# Editing a minibinder against EF_2693

The target is the UPF0213 protein EF_2693 from Enterococcus faecalis. Its site is largely helical and rich in lysine and arginine, with tyrosine, leucine and alanine among them.

Target sequence: MENKKSHYFYVLLCQDGSFYGGYTTEPERRLTEHNSGTGAKYTRLAKRRPVIMIHTEKFETRSEATKAEAAFKKLTRKQKEQYLKTFH

Starting minibinder, 93 residues: SDDPLLDLADGMMRRIDANPDRAEEIVGDAAVAFQALLDATSDEELIRNPRRYRIRYRRAARRLRRRGLDDLAEMVEEHLRTIEEIVAEARAQ

Here is the predicted structure of the unmutated complex.
């Protein structure tokens, strides 16, 4: 039996222009949770919704995906913008 | 301890001191942990005790800035602004 779930690092663009980086095994479900205000404290605020999932990266393991999340979270805004440009 | 945010920040700093070659990895792990700690704190607790979280978050941010971890300090300050807005939103209801 191979792995049951794919592991994703993802980035949301929030309505206020901020970025939110996260981890999930189900990007569509997670996006729905964020937009309903039950996803995270950050996206609970109505001024930050609706959000758009502008980036996903698929990994073989949770550890790899959370390392990507961690690497993104420590970046400055300018560095985050540059990182996202290299994918899009 | 009674300040889990400061404990997280201090623990990260001790890890960096012990393994300076892994500082970037340790900082990234701490950023994920700060977000997780915020998400684990109930809205009811934030609304009931907003001064506690202002004090804790400002203290942690100052400690991080003294250590030169300005990007993490900014993250902690943004989490405090998020808390303050959650509290303000609840009070306007």
């Amino acid at each position: 039996m191979e792995n049951k779930k794919s592991h994703y690092f993802y980035v949301l663009l929030c309505q206020d222009g901020s970025f939110y980086g996260g981890y999930t095994t189900e990007p569509e479900r997670r996006l729905t949770e964020h937009n309903s205000g039950t996803g995270a404290k950050y996206t609970r605020l109505a001024k930050r919704r609706p959000v758009i999932m502008i980036h996903t990266e698929k990994f073989e393991t949770r550890s790899e995906a959370t390392k990507a999340e961690a690497a993104f979270k420590k970046l400055t805004r300018k560095q985050k913008e540059q990182y996202l440009k290299t994918f899009h | 301890s009674d300040d889990p945010l400061l404990d997280l920040a201090d623990g990260m700093m001790r890890r960096i001191d012990a393994n300076p070659d892994r500082a970037e990895e340790i900082v990234g792990d701490a950023a994920v942990a700060f977000q997780a700690l915020l998400d684990a704190t109930s809205d009811e607790e934030l609304i009931r005790n907003p001064r506690r979280y202002r004090i804790r978050y400002r203290r942690a941010a100052r400690r991080l800035r003294r250590r030169g971890l300005d990007d993490l300090a900014e993250m902690v300050e943004e989490h405090l602004r998020t808390i303050e807005e959650i509290v303000a939103e609840a009070r306007a209801q």

The binder faces the site with helices 2, 3 and 5. All structures and binding effects are computed rather than measured, and may be mistaken. Each variant edits the reference, the best binder so far, and is compared with it.

## 1. D43S+E78Y

Binder D43 forms salt bridges with target K41 and R44, while binder E78 lies against target Y42 and pairs with R48. The variant probably ranks worse and is not kept. S43 hydrogen-bonds to target R44 and Y78 still meets target Y42, but their salt bridges are gone, a plausible cost on this basic surface.

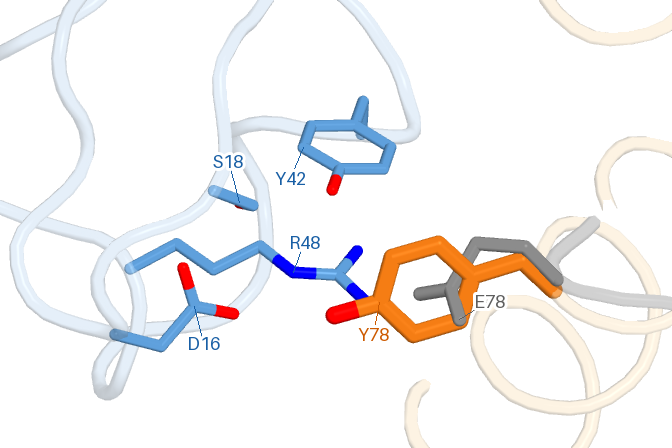
E78Y, with the old side chain gray, the new one orange, and target D16, S18, Y42 and R48 blue. Throughout, dashed lines are the polar contacts of just the one model drawn; a bond that most other predictions lack is treated as absent in the text.

## 2. V32N+Q35D

In helix 2, V32 rests on target E69 and A70, and Q35 hydrogen-bonds to target Y20, K73 and the G21 backbone. The calculation probably disfavors the pair, so the reference stays. N32 only grazes the target. D35 pairs with target K73 but sits near the like-charged E69. Reduced nonpolar contact may matter, though neither edit is isolated.

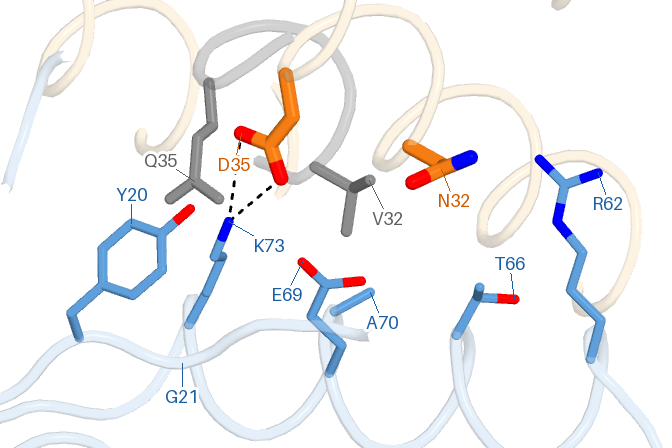
V32N+Q35D with target Y20, E69, A70 and K73.

## 3. A31F+V32Q

Binder A31 touches target K73, and its helix 2 neighbor V32 touches target E69 and A70. The variant outperforms in silico and becomes the reference. F31 only brushes target A70, while Q32 lies against target T66. These modest contacts do not explain the gain.

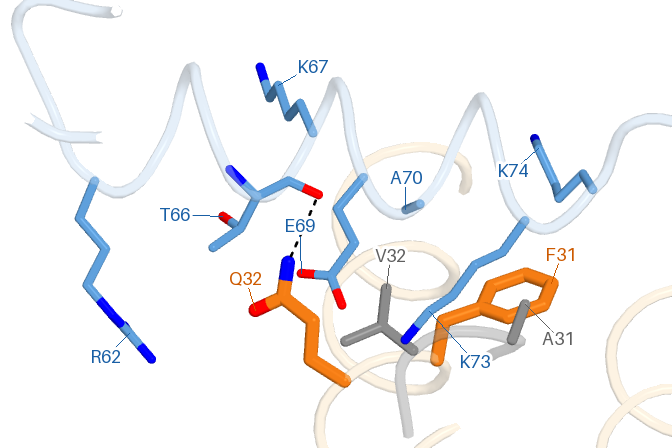
A31F+V32Q with target T66, E69, A70 and K73.

## 4. L38D+D39Y

Further along helix 2, L38 leans on target K41, while D39 contacts target A40 and hydrogen-bonds to the K41 backbone. The pair is predicted to be very harmful and is dropped. No reliable bound arrangement emerges, perhaps because the fit around target K41 is disrupted.

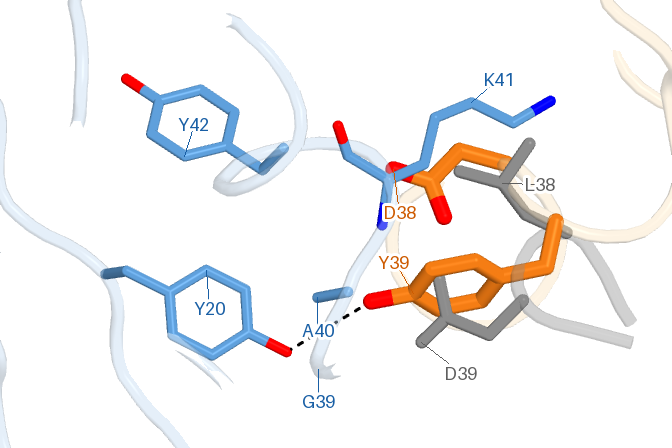
L38D+D39Y with target Y20, A40, K41 and Y42.

## 5. D43Q

D43, in binder helix 3, pairs with target K41 and R44. With this edit alone, the modelled interaction gets much weaker, so aspartate stays. Q43 finds no stable partner, and some packing elsewhere is lost. A neutral amide apparently cannot replace the negative charge beside these basic residues.

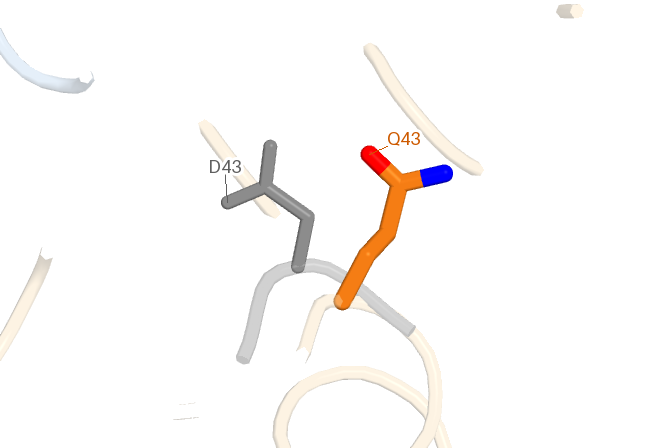
D43Q, with the old binder superimposed on the new pose.

## 6. T41Y+T82M

Binder loop residue T41 hydrogen-bonds through its backbone to target K41, which T82 in binder helix 5 also touches. The variant ranks worse and is set aside. Y41 retains the backbone bond and M82 meets target Y42. Binder L38 and E85 lose packing on target K41 and L45 respectively, suggesting that added bulk disturbs the fit.

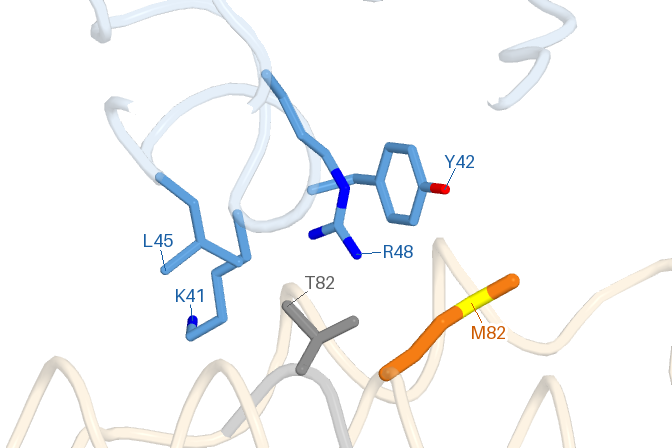
T82M with target K41, Y42, L45 and R48.

## 7. Q32Y+E85T

Q32 touches target T66, while E85 in helix 5 rests on target L45 and pairs with K47 and R48. The calculation strongly disfavors the variant, leaving the reference unchanged. The binder shifts, with Y32 reaching target F19, R77 and K80. T85 still touches target L45 but cannot form salt bridges. Either the movement or the lost charge could be responsible.

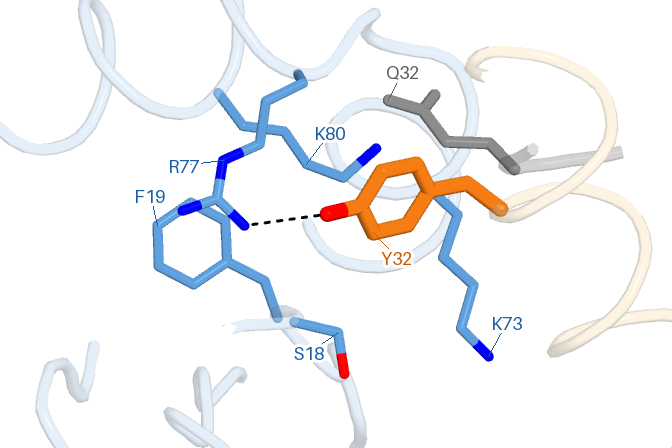
Q32Y with target F19, R77 and K80, the old binder overlaid on the new pose.

## 8. Q35D+T82V

In the reference, Q35 only skims target Y20 and K73, and T82 contacts target K41. The modelled interaction gets stronger, and both edits are carried forward. D35 forms a salt bridge with target K73 despite nearby E69, and V82 nestles against target K41 and Y42. Charge pairing and compact nonpolar packing may both contribute. Q35D also appears in variant 2, so it does not guarantee a gain.

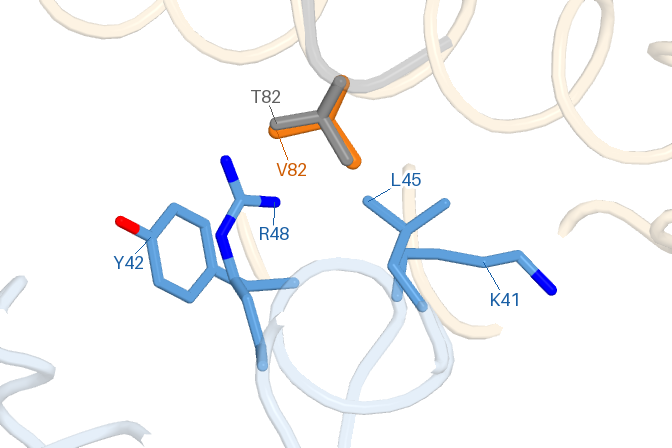
T82V with target K41, Y42, L45 and R48.

## 9. Q32R+E85W

Q32 touches target T66 and hydrogen-bonds to E69, while binder E85 contacts target L45 and pairs with K47 and R48. The variant underperforms in silico and is discarded. In a shifted pose, R32 meets target A70 and the like-charged K74. W85 lies against target L45, K47 and R48 without salt bridges. Both edits plausibly worsen the charge match.

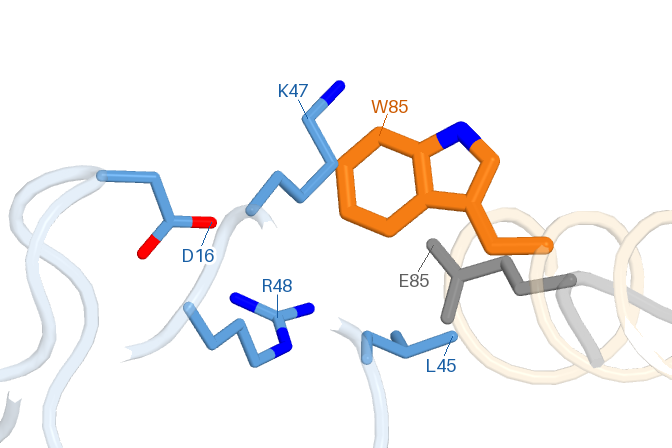
E85W with target D16, L45, K47 and R48.

## 10. D35E+E85W

D35 pairs with target K73, and E85 with target K47 and R48. This combination ranks far worse and is not kept. The binder moves, with E35 retaining the salt bridge and hydrogen-bonding to target Y20. W85 spreads across target D16, L45, K47 and R48. Aromatic contact may not repay the lost charge, although the longer E35 could also contribute.

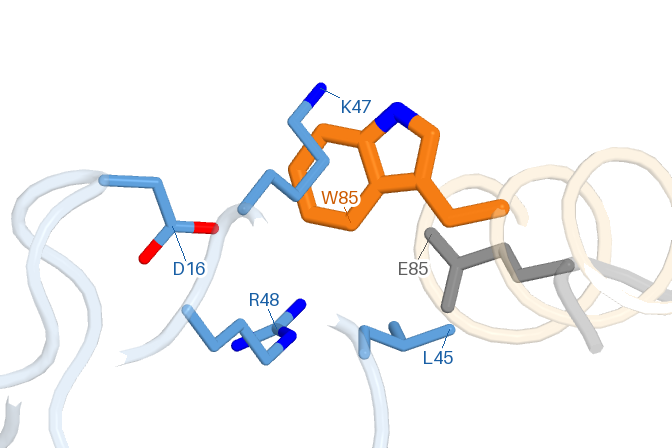
E85W beside target D16, L45, K47 and R48.

## 11. H79L

H79, in binder helix 5, has no consistent contact with the target. The edit is predicted to be slightly helpful and joins the reference. L79 has no such contact either, but the pose changes: binder D29 pairs with target K74, binder Q32 moves from target T66 to A70 and K74, and binder F31 loses packing. The effect is presumably indirect.

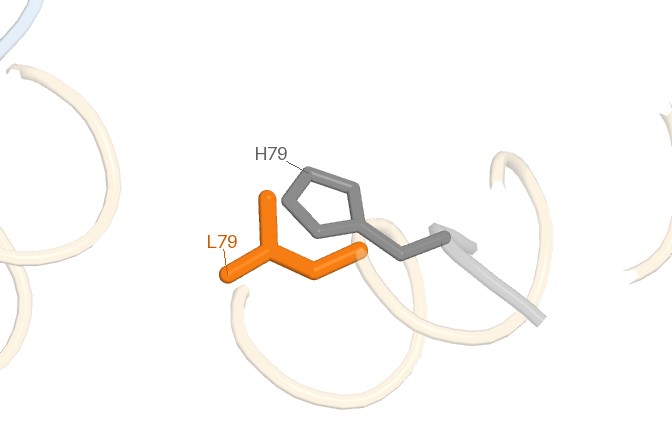
H79L, with the old binder superimposed on the new pose.

## 12. D35Y+L38E

D35 now rests on target Y20 and pairs with K73, while binder L38 meets target K41 through packing and a backbone hydrogen bond. The modelled interaction gets much weaker, and the reference holds. Y35 contacts target Y42 instead, and E38 touches target K41 without a salt bridge. Lost charge pairing at binder position 35 and a looser fit around target K41 are possible causes.

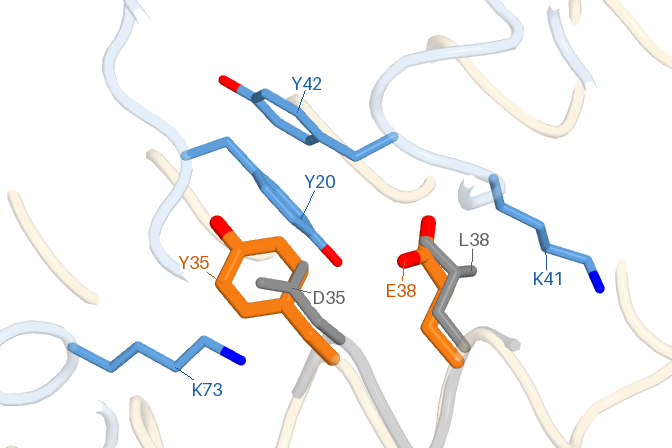
D35Y+L38E with target Y20, K41, Y42 and K73.

## 13. L38Y+E78W

L38 sits against target K41, whereas E78 makes only marginal contact with target R48. The pair is heavily disfavored by the calculation and is dropped. The binder cannot be placed with confidence, so contacts offer no explanation, though the large rings may crowd the interface.

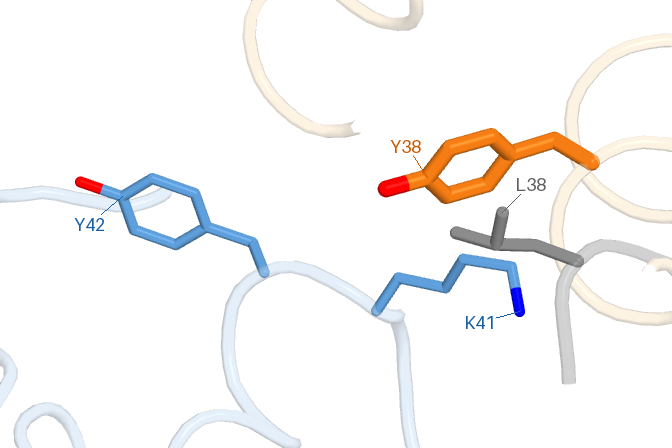
L38Y with target K41 and Y42, the old binder overlaid on the new pose.

## 14. Q32W+L46Y

Q32 contacts target A70 and K74, and L46 in helix 3 contacts target K41. The variant greatly underperforms in silico and is not adopted. W32 covers target E69, A70, K73 and K74, but Y46 scarcely reaches target K41, which also loses packing from binder L38 and I86. That loss may outweigh the tryptophan's broader contact.

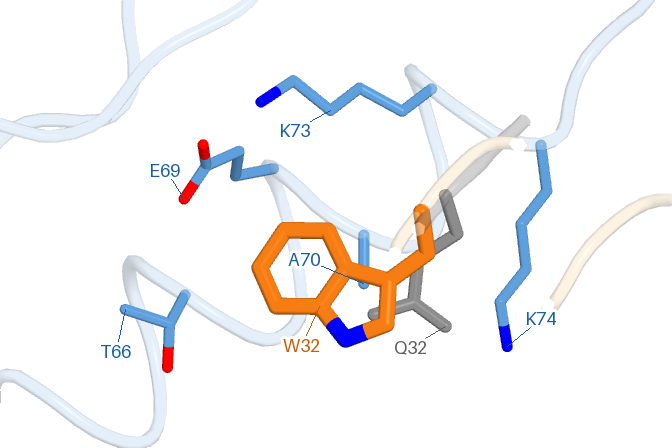
Q32W with target E69, A70, K73 and K74.

## 15. D43F+E85Q

D43 forms a salt bridge with target R44, as E85 does with target K47 and R48. Together the edits are predicted to be very harmful, and neither is kept. No dependable pose results. Removing acids that face this basic patch is the likely cause.

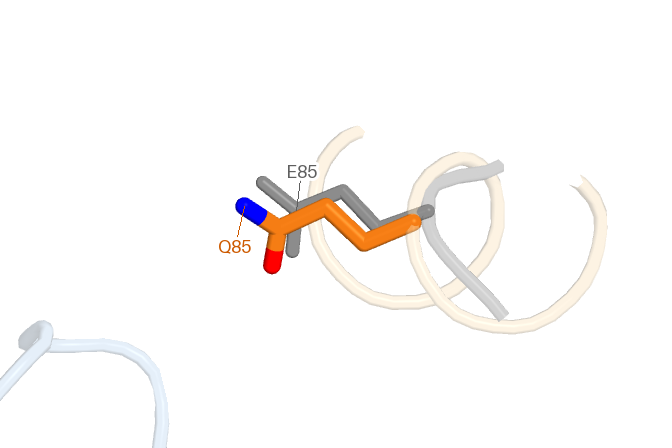
E85Q, with the old binder superimposed on the new pose.

## 16. F31W+V82E

F31 lightly touches target K73, and V82 rests on target Y42. The variant ranks worse, so the reference stands. W31 remains peripheral, while E82 meets target Y42 and adds a salt bridge with R48. Binder D35 and M75 lose contact with target Y20 and T76 respectively, which may offset the new pairing.

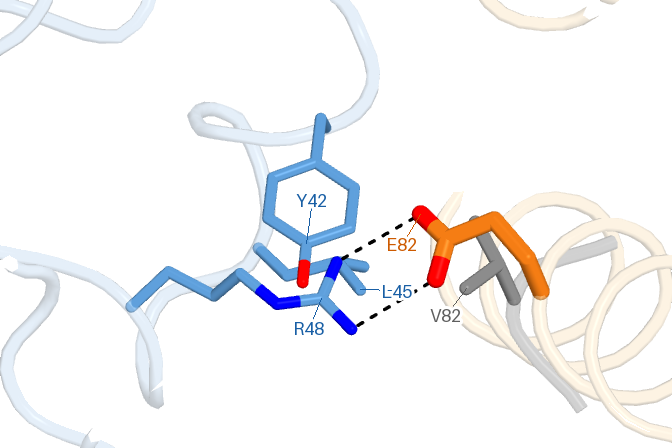
V82E with target Y42, L45 and R48.

## Final design and target preferences

The best design is variant 11, carrying A31F+V32Q+Q35D+H79L+T82V. It ranks far better than the start, and its interface is confidently predicted.

Final sequence: SDDPLLDLADGMMRRIDANPDRAEEIVGDAFQAFDALLDATSDEELIRNPRRYRIRYRRAARRLRRRGLDDLAEMVEELLRVIEEIVAEARAQ

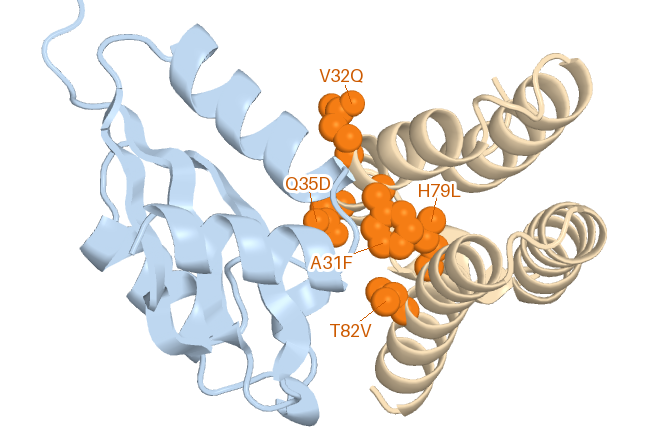
The final complex, with the target pale blue, the binder pale orange and side chains that differ from the start as orange spheres.

The predictions favor binder acids opposite the target's basic residues: D43 at target R44, E85 at target K47 and R48, and D35 at target K73. Only D43 is supported by a single edit. Binder D29 and E89, never edited, add salt bridges to target K74 and R44 respectively.

They also favor aliphatic side chains, binder L38, L46, V82 and I86, around target K41, Y42 and L45, alongside backbone hydrogen bonds from binder positions 38, 39 and 41. Glutamine suits binder position 32, and leucine helps slightly at position 79.

The changes to avoid, judged mostly from paired edits, are neutralizing binder D35, D43 or E85, replacing L38 with an acid, and placing large aromatics at binder positions 32, 38 or 46.